The target is a probable molybdenum cofactor guanylyltransferase from Mycobacteroides franklinii, and the sequence used may represent one domain of it. The site combines an arginine-rich, mostly loop segment near the N-terminus with a short helix near the C-terminus. The starting design is a 67-residue minibinder. All structures and outcomes described here are computed, and none rests on a measurement.

Target sequence: MNHLAAVVLTGGASRRMGRDKAAIRLGGETLVQRVVQSVSSRCAPVIVVRAPNQEITDVQATVIEDRDPGQGPLVALGQGLRAAAEGGAARAFVCAVDMPLIAPALIDELAVGSDRIALATAGGRDHYLAAVYDVGLCGTIDELASAGERRLGALIERVGAQRISISDPQWIVNVNTAADLAALPPLP

Starting binder sequence: SLSKEERIKLAEKVEKEATKLDKEDKKAFKEALKKGIINQKDADINMKAVDEAYDDAMDIKEELLNQ

A model of the two together, with the target as the first chain:
Amino acid sequence: MNHLAAVVLTGGASRRMGRDKAAIRLGGETLVQRVVQSVSSRCAPVIVVRAPNQEITDVQATVIEDRDPGQGPLVALGQGLRAAAEGGAARAFVCAVDMPLIAPALIDELAVGSDRIALATAGGRDHYLAAVYDVGLCGTIDELASAGERRLGALIERVGAQRISISDPQWIVNVNTAADLAALPPLP
Amino acid sequence: SLSKEERIKLAEKVEKEATKLDKEDKKAFKEALKKGIINQKDADINMKAVDEAYDDAMDIKEELLNQ
Repeated sequence: MNHLAAVVLTGGASRRMGRDKAAIRLGGETLVQRVVQSVSSRCAPVIVVRAPNQEITDVQATVIEDRDPGQGPLVALGQGLRAAAEGGAARAFVCAVDMPLIAPALIDELAVGSDRIALATAGGRDHYLAAVYDVGLCGTIDELASAGERRLGALIERVGAQRISISDPQWIVNVNTAADLAALPPLP
Repeated sequence: SLSKEERIKLAEKVEKEATKLDKEDKKAFKEALKKGIINQKDADINMKAVDEAYDDAMDIKEELLNQ
């Protein structure tokens, strides 16, 4: 079995639903706990990249701090991929903390891809933070960032990506607000 | 830096938006509880976080008005 890590990007502190959407409770746990637990069934190590001053507690993951906060996810992704490489992984499943319905089957579908990036598509949209990345791309990210680039799409443009139409778009629905939470289907 | 007038306008906007969000978020969490999406313990913790966010916004309003 190829070593597959997970990189969970928290996107920084959100003031919308309290201080931090990663701490929203669903099903007896926080969103970050839920996501970490879900990806742990397929991935090791699990890396969480947090904002400065963001409290991430009670997770079975390596927690690292985003060194370039507020500039989008590109640098945070590079940090996570480097940590995954240091943990011995060749690839990493990358997701956002606001996707609490991630299922192991999503990871299975994306892990079939052989390109350096295999990303989920649903509803005609590419999801750069629901994807499997070659951890060696941390070097490419460093080059892009050194040139002043901060858009995650620039990495995709530079490297290309295999696009995988996922079986269940509900796996990657975002929960950013209390209204989003209230709109979820009943949990199994 | 912001002028005095700009700070007053921003403080009023902060309060108005925070009040609206507080009401909307509490309503949504109560709906989620009624639908069984979250349990009472989760709803209590989530709504406490909404209260804390409101208090933080009022601190920002106070800081803007007292410069």

The binder's first helix initially spans the target's Arg16, Ala178, Leu181 and Ala182. A connecting loop reaches target Leu26, and the second helix lies along target Arg25 and Arg19. Each mutant is compared with the parent sequence, the best design up to that point.

## Mutant 1

With isoleucine in place of Val14 and tyrosine in place of Leu21, both in the first helix, the predicted effect is positive. Position 14 makes no lasting target contact with either side chain. Tyr21 rests against target Arg16, as leucine did, and an aromatic face may suit the flat guanidinium group better. Their separate effects are unknown, and both mutations enter the parent sequence.

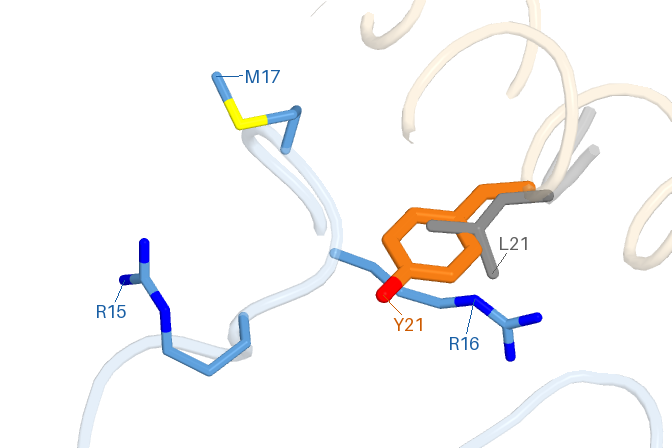
Tyrosine in place of Leu21 near target Arg15, Arg16 and Met17, with the old side chain gray, the new one orange and target residues blue. In every panel, a dashed line is a polar contact in that particular model; the description keeps to bonds found in a majority of the models.

## Mutant 2

Arginine in place of Asp25, together with tyrosine in place of Ile45, is predicted to impair binding severely. No reliable pose emerges. In the parent sequence, Asp25 forms a salt bridge with target Arg16 and Ile45 lies against target Arg25. Charge reversal beside an arginine is a plausible cause, although the larger residue at 45 may contribute.

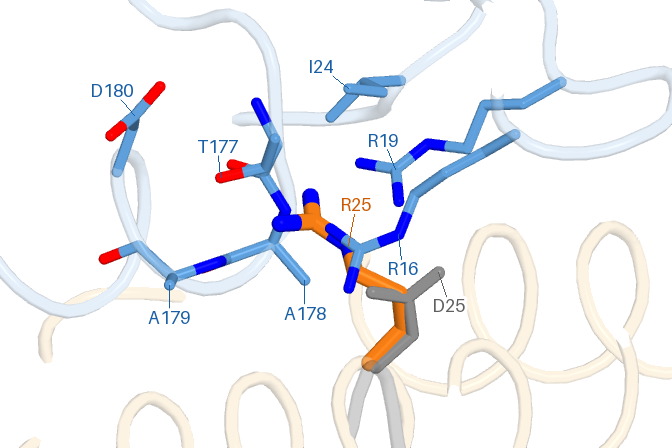
Arginine in place of Asp25, laid onto the parent's pose, near target Arg16, Arg19 and Ala178.

## Mutant 3

Tyrosine in place of Phe29 is predicted to be advantageous. The first-helix ring keeps its contacts with target Ala178 and Leu181, while binder Ala53 now meets target Arg19. The added hydroxyl has no evident hydrogen-bond partner, so the gain may reflect a subtle change in fit. This mutation is carried forward.

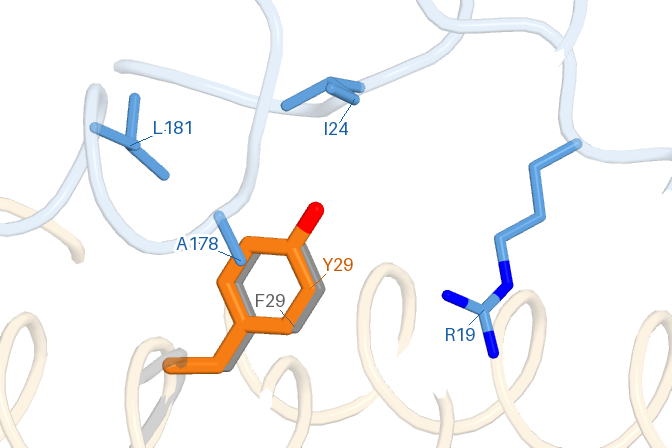
Tyrosine in place of Phe29, with target Arg19, Ile24, Ala178 and Leu181.

## Mutant 4

This mutant has lysine in place of Glu17, threonine in place of Asp25 and lysine in place of Ala57, and the predicted effect is negative. Thr25 cannot keep the aspartate's salt bridges to target Arg16 and Arg19, and neither lysine retains its predecessor's faint contact with target Met17. Binder Glu24 and Asp42 also lose salt bridges, despite new contacts elsewhere with target Asp20 and Ile24. A more positive binder probably suits this arginine-rich site poorly.

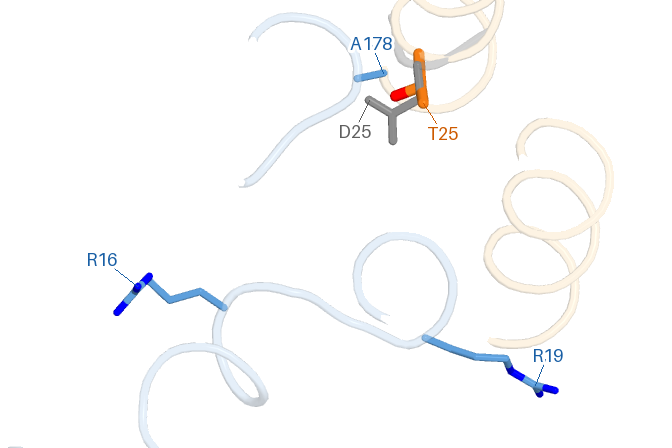
Threonine in place of Asp25, beside target Arg16, Arg19 and Ala178.

## Mutant 5

Tyrosine in place of Ala28, aspartate in place of Asn46 and phenylalanine in place of Val50 are together predicted to be highly damaging. The complex cannot be modelled with confidence. Ala28 normally sits against target Ala178 and Ala179, and Val50 against target Arg19, so rings could crowd either spot. Asn46 hydrogen-bonds to the backbone of target Arg25, a role that aspartate may be unable to fill.

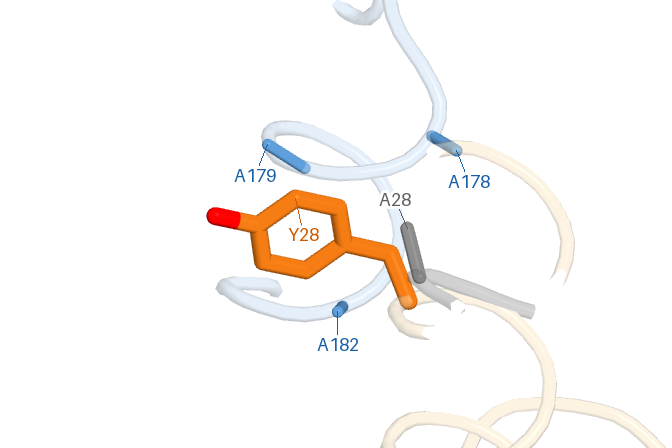
Tyrosine in place of Ala28, near target Ala178, Ala179 and Ala182.

## Mutant 6

Leucine in place of Glu17, glycine in place of Ala18 and glycine in place of Ala28 are jointly predicted to improve binding. Leu17 lies against target Met17, which glutamate only grazed, making a reasonable hydrophobic match. Gly18 brushes the same methionine. Gly28 touches the target helix more lightly than alanine did, while binder Glu31 gains contact with target Ala182 and binder Asp25 leaves target Ala178. No single mutation can be credited, and all three join the parent sequence.

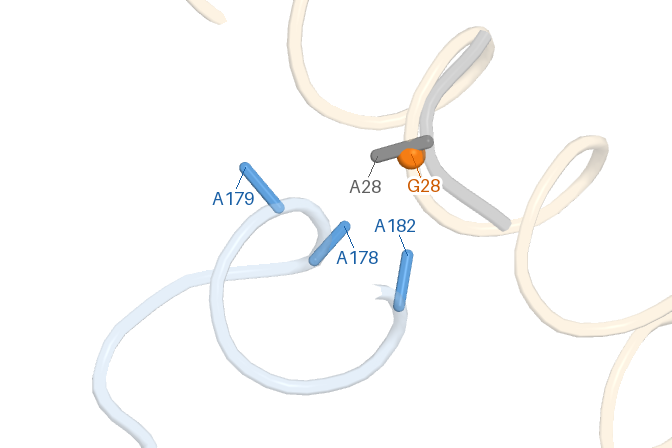
Glycine in place of Ala28, with target Ala178, Ala179 and Ala182.

## Mutant 7

For glutamine in place of Ile14 and leucine in place of Tyr29, the predicted effect is strongly negative. Ile14 contacts target Met17 in the current parent sequence, whereas glutamine does not. Leu29 keeps target Ala178 but no longer reaches Leu181, which binder Ile38 also loses and binder Ala32 picks up. Poorer hydrophobic packing at either mutated position could be responsible.

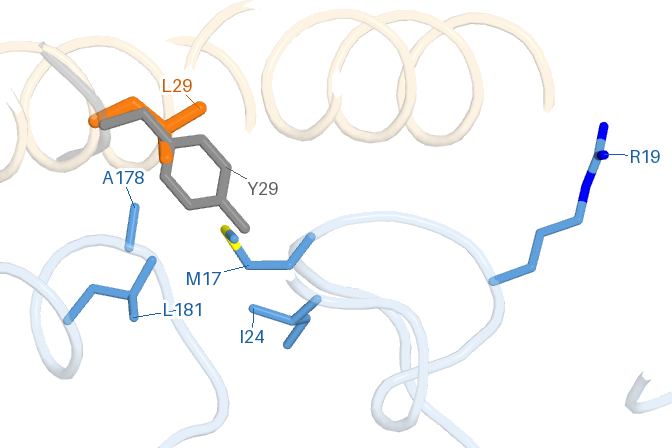
Leucine in place of Tyr29, near target Ile24, Ala178 and Leu181.

## Mutant 8

Phenylalanine in place of Ala43 is predicted to be tolerated, with essentially no change. Neither side chain at this second-helix position stays in contact with the target, so the extra hydrophobic surface apparently finds no partner. The parent sequence keeps alanine.

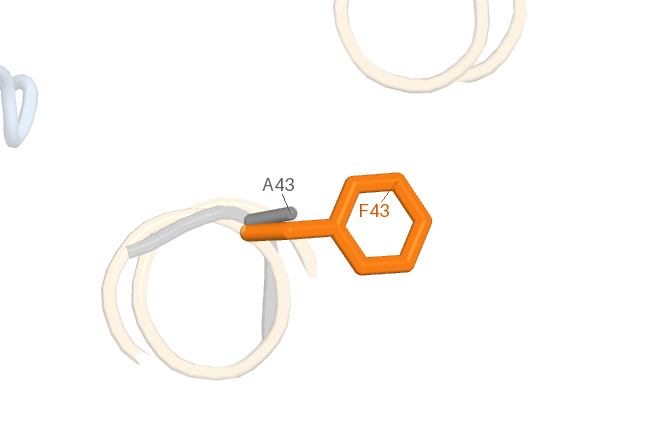
Phenylalanine in place of Ala43, with no target residue close enough to be drawn.

## Mutant 9

With alanine in place of Gly18, restoring the starting residue, the predicted effect is neutral. The methyl group contacts target Met17 more fully than glycine does, without evident benefit. This suggests that Gly18 contributed little to the gain in mutant 6, although it stays in the parent sequence.

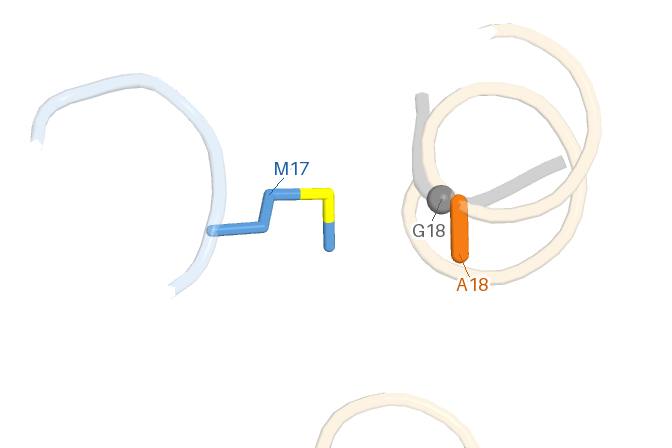
Alanine in place of Gly18, next to target Met17.

## Mutant 10

Valine in place of Tyr29, combined with aspartate in place of Asn46, is predicted to impair binding greatly. No dependable pose is found. Valine is probably too short to cover target Ala178 and Leu181 as tyrosine does. Aspartate lacks the hydrogen-bond donor of asparagine, which could matter at the backbone of target Arg25, but its effect is not isolated.

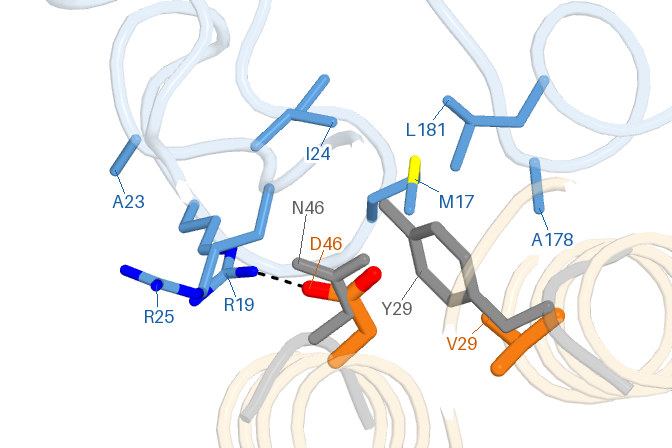
Aspartate in place of Asn46 and valine in place of Tyr29, with target Ile24, Arg25, Ala178 and Leu181.

## Mutant 11

Lysine in place of Ala53 is predicted to be damaging. Alanine in the second helix sits against target Arg19, whereas lysine only skims target Ser14 and Gly18. Binder Tyr21 and Asp25 also lose their interactions with target Arg16. A long, positive side chain seems to fit poorly here and to disturb the neighbouring contacts.

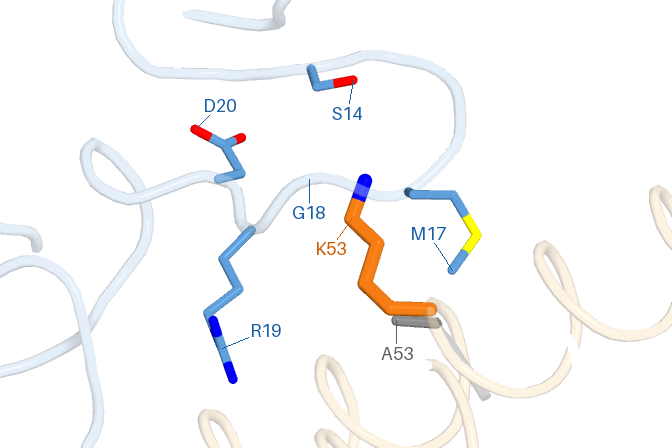
Lysine in place of Ala53, near target Ser14, Gly18 and Arg19.

## Mutant 12

Tyrosine in place of Asp25, leucine in place of Tyr29 and threonine in place of Asp42 have a strongly negative predicted effect. The binder's placement becomes uncertain. Besides the ring at 29, the mutations remove the carboxylates that pair with target Arg16, Arg19 and Arg25. Asp42 also hydrogen-bonds to the backbone of target Gly27 and Gly28, so several losses may compound.

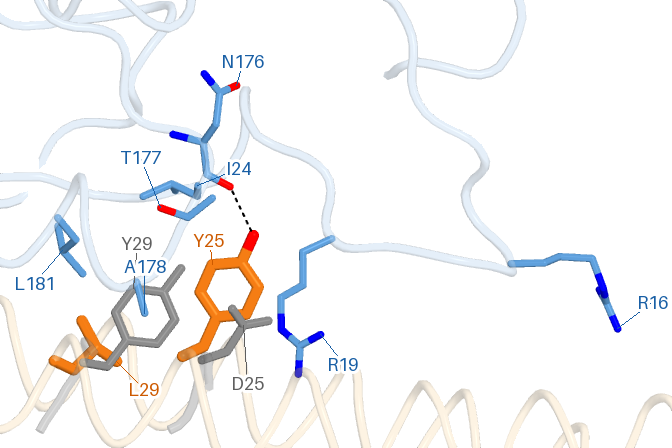
Tyrosine in place of Asp25 and leucine in place of Tyr29, with target Arg16, Arg19, Ala178 and Leu181.

## Mutant 13

Alanine in place of Gly18, paired with glycine in place of Tyr29, is predicted to be very damaging. The model yields no trustworthy pose. Because Ala18 alone is neutral, Gly29 is the likely cause. It leaves no side chain to cover target Ala178 and Leu181 and may also destabilize the first helix.

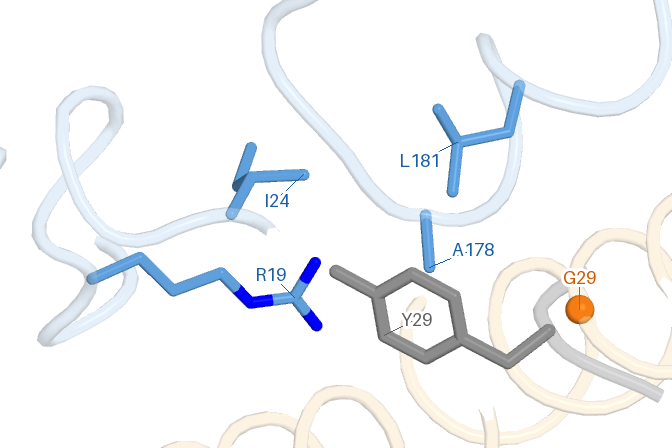
Glycine in place of Tyr29, near target Ile24, Ala178 and Leu181.

## Mutant 14

With tryptophan in place of Ile38, tyrosine in place of Ile45 and tyrosine in place of Asn46, the predicted effect is severely negative. No convincing complex is obtained. In the parent sequence, the loop residue Ile38 contacts target Leu26 and Leu181, while Ile45 and Asn46 lie against target Arg25. The aromatic replacements may collectively be too bulky for this surface.

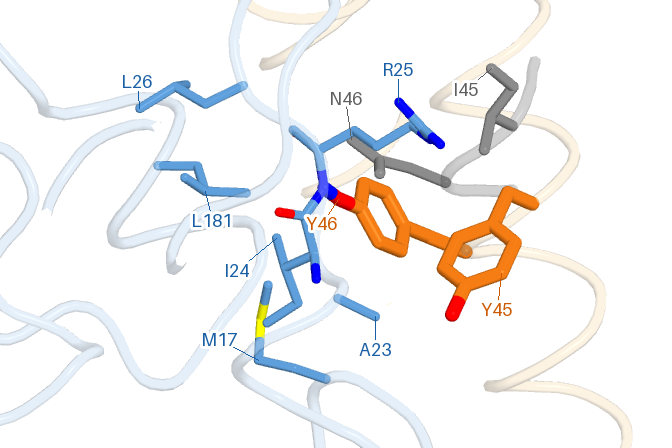
Tyrosine in place of both Asn46 and Ile45, with target Ile24, Arg25 and Leu26.

## Mutant 15

Phenylalanine in place of both Leu17 and Tyr21, with leucine in place of Lys35, is predicted to impair binding. Phe21 preserves the contacts with target Arg16 and Met17, but Phe17 only grazes that methionine. Leu35 gives up the lysine's hydrogen bond to the backbone of target Ala182. The changes at 17 and 35 are thus the more visible liabilities, although the missing hydroxyl at 21 could also matter.

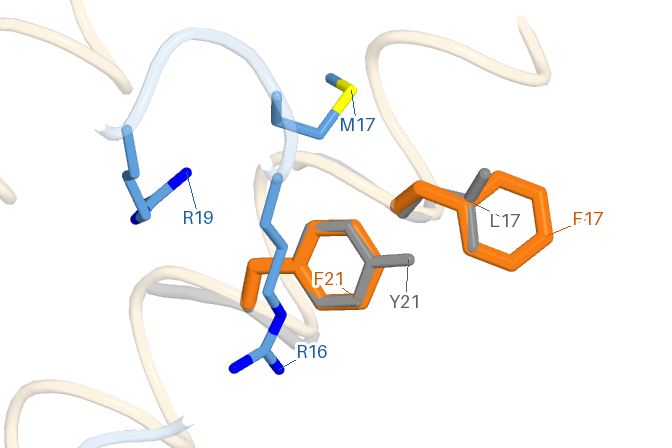
Phenylalanine in place of both Tyr21 and Leu17, near target Arg16, Met17 and Arg19.

## Mutant 16

Valine in place of Asp25 is predicted to be highly damaging on its own. The binder has no well-defined pose. Valine cannot form the salt bridges with target Arg16 and Arg19, which supports a need for negative charge here and fits the losses in every other mutant that replaces Asp25.

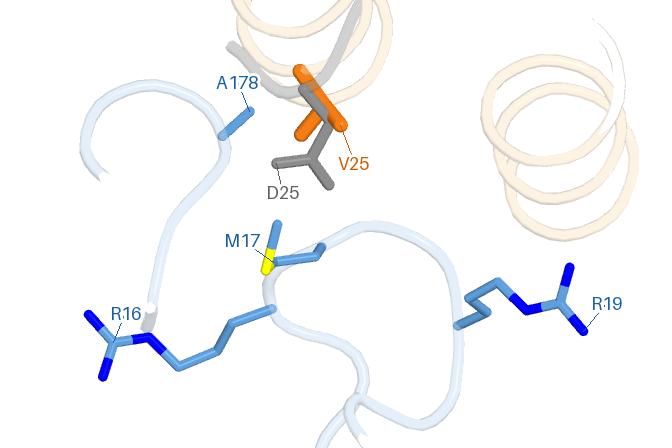
Valine in place of Asp25, with target Arg16, Arg19 and Ala178.

## Mutant 17

Tyrosine in place of Asn46 is predicted to impair binding sharply. It still hydrogen-bonds to the backbone of target Arg25 and now contacts target Arg19 and Ile24, but the pose shifts. Binder Ile14 and Tyr21 lose target Met17, and binder Asp25 loses its salt bridge to target Arg19. The ring appears to gain local contacts by displacing the first helix, and could explain much of the loss in mutant 14.

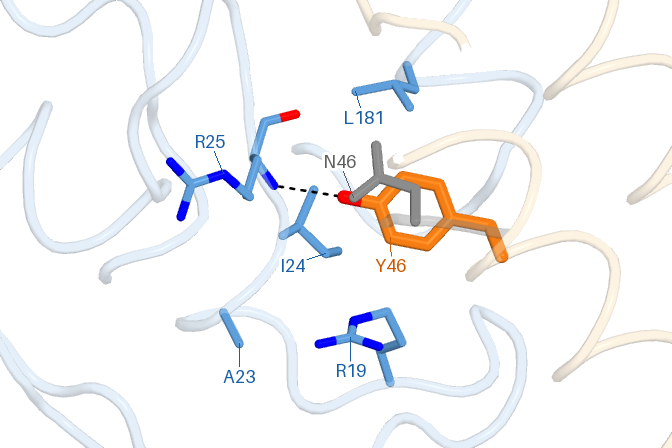
Tyrosine in place of Asn46, near target Arg19, Ile24 and Arg25.

## Mutant 18

For isoleucine in place of Gly18 and aspartate in place of Ala53, the predicted effect is negative. Ile18 touches target Met17 as faintly as glycine does. Asp53 keeps the contact with target Arg19 and adds a salt bridge to it. These contacts do not explain the decline, and either mutation could be responsible.

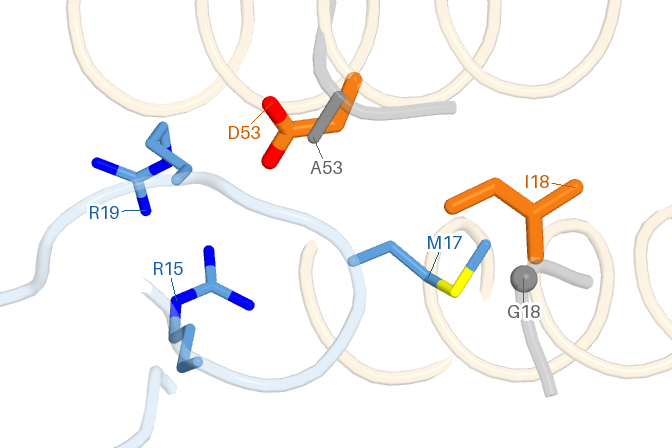
Aspartate in place of Ala53 and isoleucine in place of Gly18, with target Arg15, Met17 and Arg19.

## Final design and site preferences

The best design is mutant 6, which differs from the start at Ile14, Leu17, Gly18, Tyr21, Gly28 and Tyr29, all in the first helix. Its interface is modelled with confidence, and its predicted binding is far better than that of the starting design.

Final binder sequence: SLSKEERIKLAEKIEKLGTKYDKEDKKGYKEALKKGIINQKDADINMKAVDEAYDDAMDIKEELLNQ

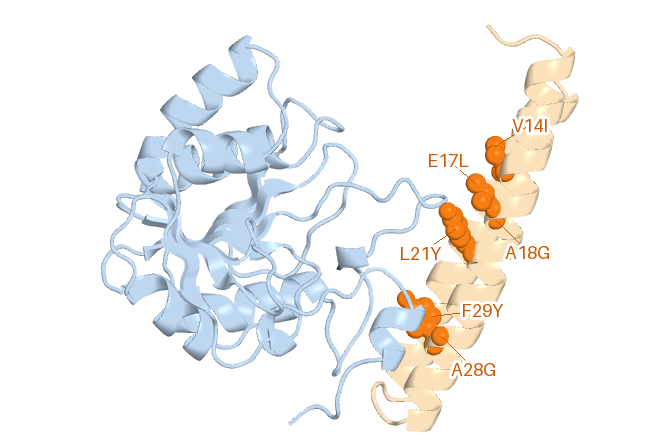
The final complex, with the target pale blue, the binder pale orange and side chains that differ from the start as orange spheres.

The predictions favor acidic binder residues facing the target's arginines, most clearly Asp25 against Arg16 and Arg19. They also favor a ring at binder position 29 over target Ala178 and Leu181, with tyrosine preferred to phenylalanine. Compact, polar Asn46 suits the backbone of target Arg25.

Evidence from combined mutations suggests keeping Ile14, Leu17 and Tyr21 around target Met17 and Arg16, Asp42 and Ile45 at target Arg25, and Ile38 against target Leu26 and Leu181. It likewise supports Lys35 at the backbone of target Ala182 and small residues at binder positions 18, 28 and 53.

The predictions argue against removing the charge at 25, shrinking the side chain at 29, placing tyrosine at 46 or adding lysine at 53. They favor new contacts only where the existing packing and salt bridges are preserved.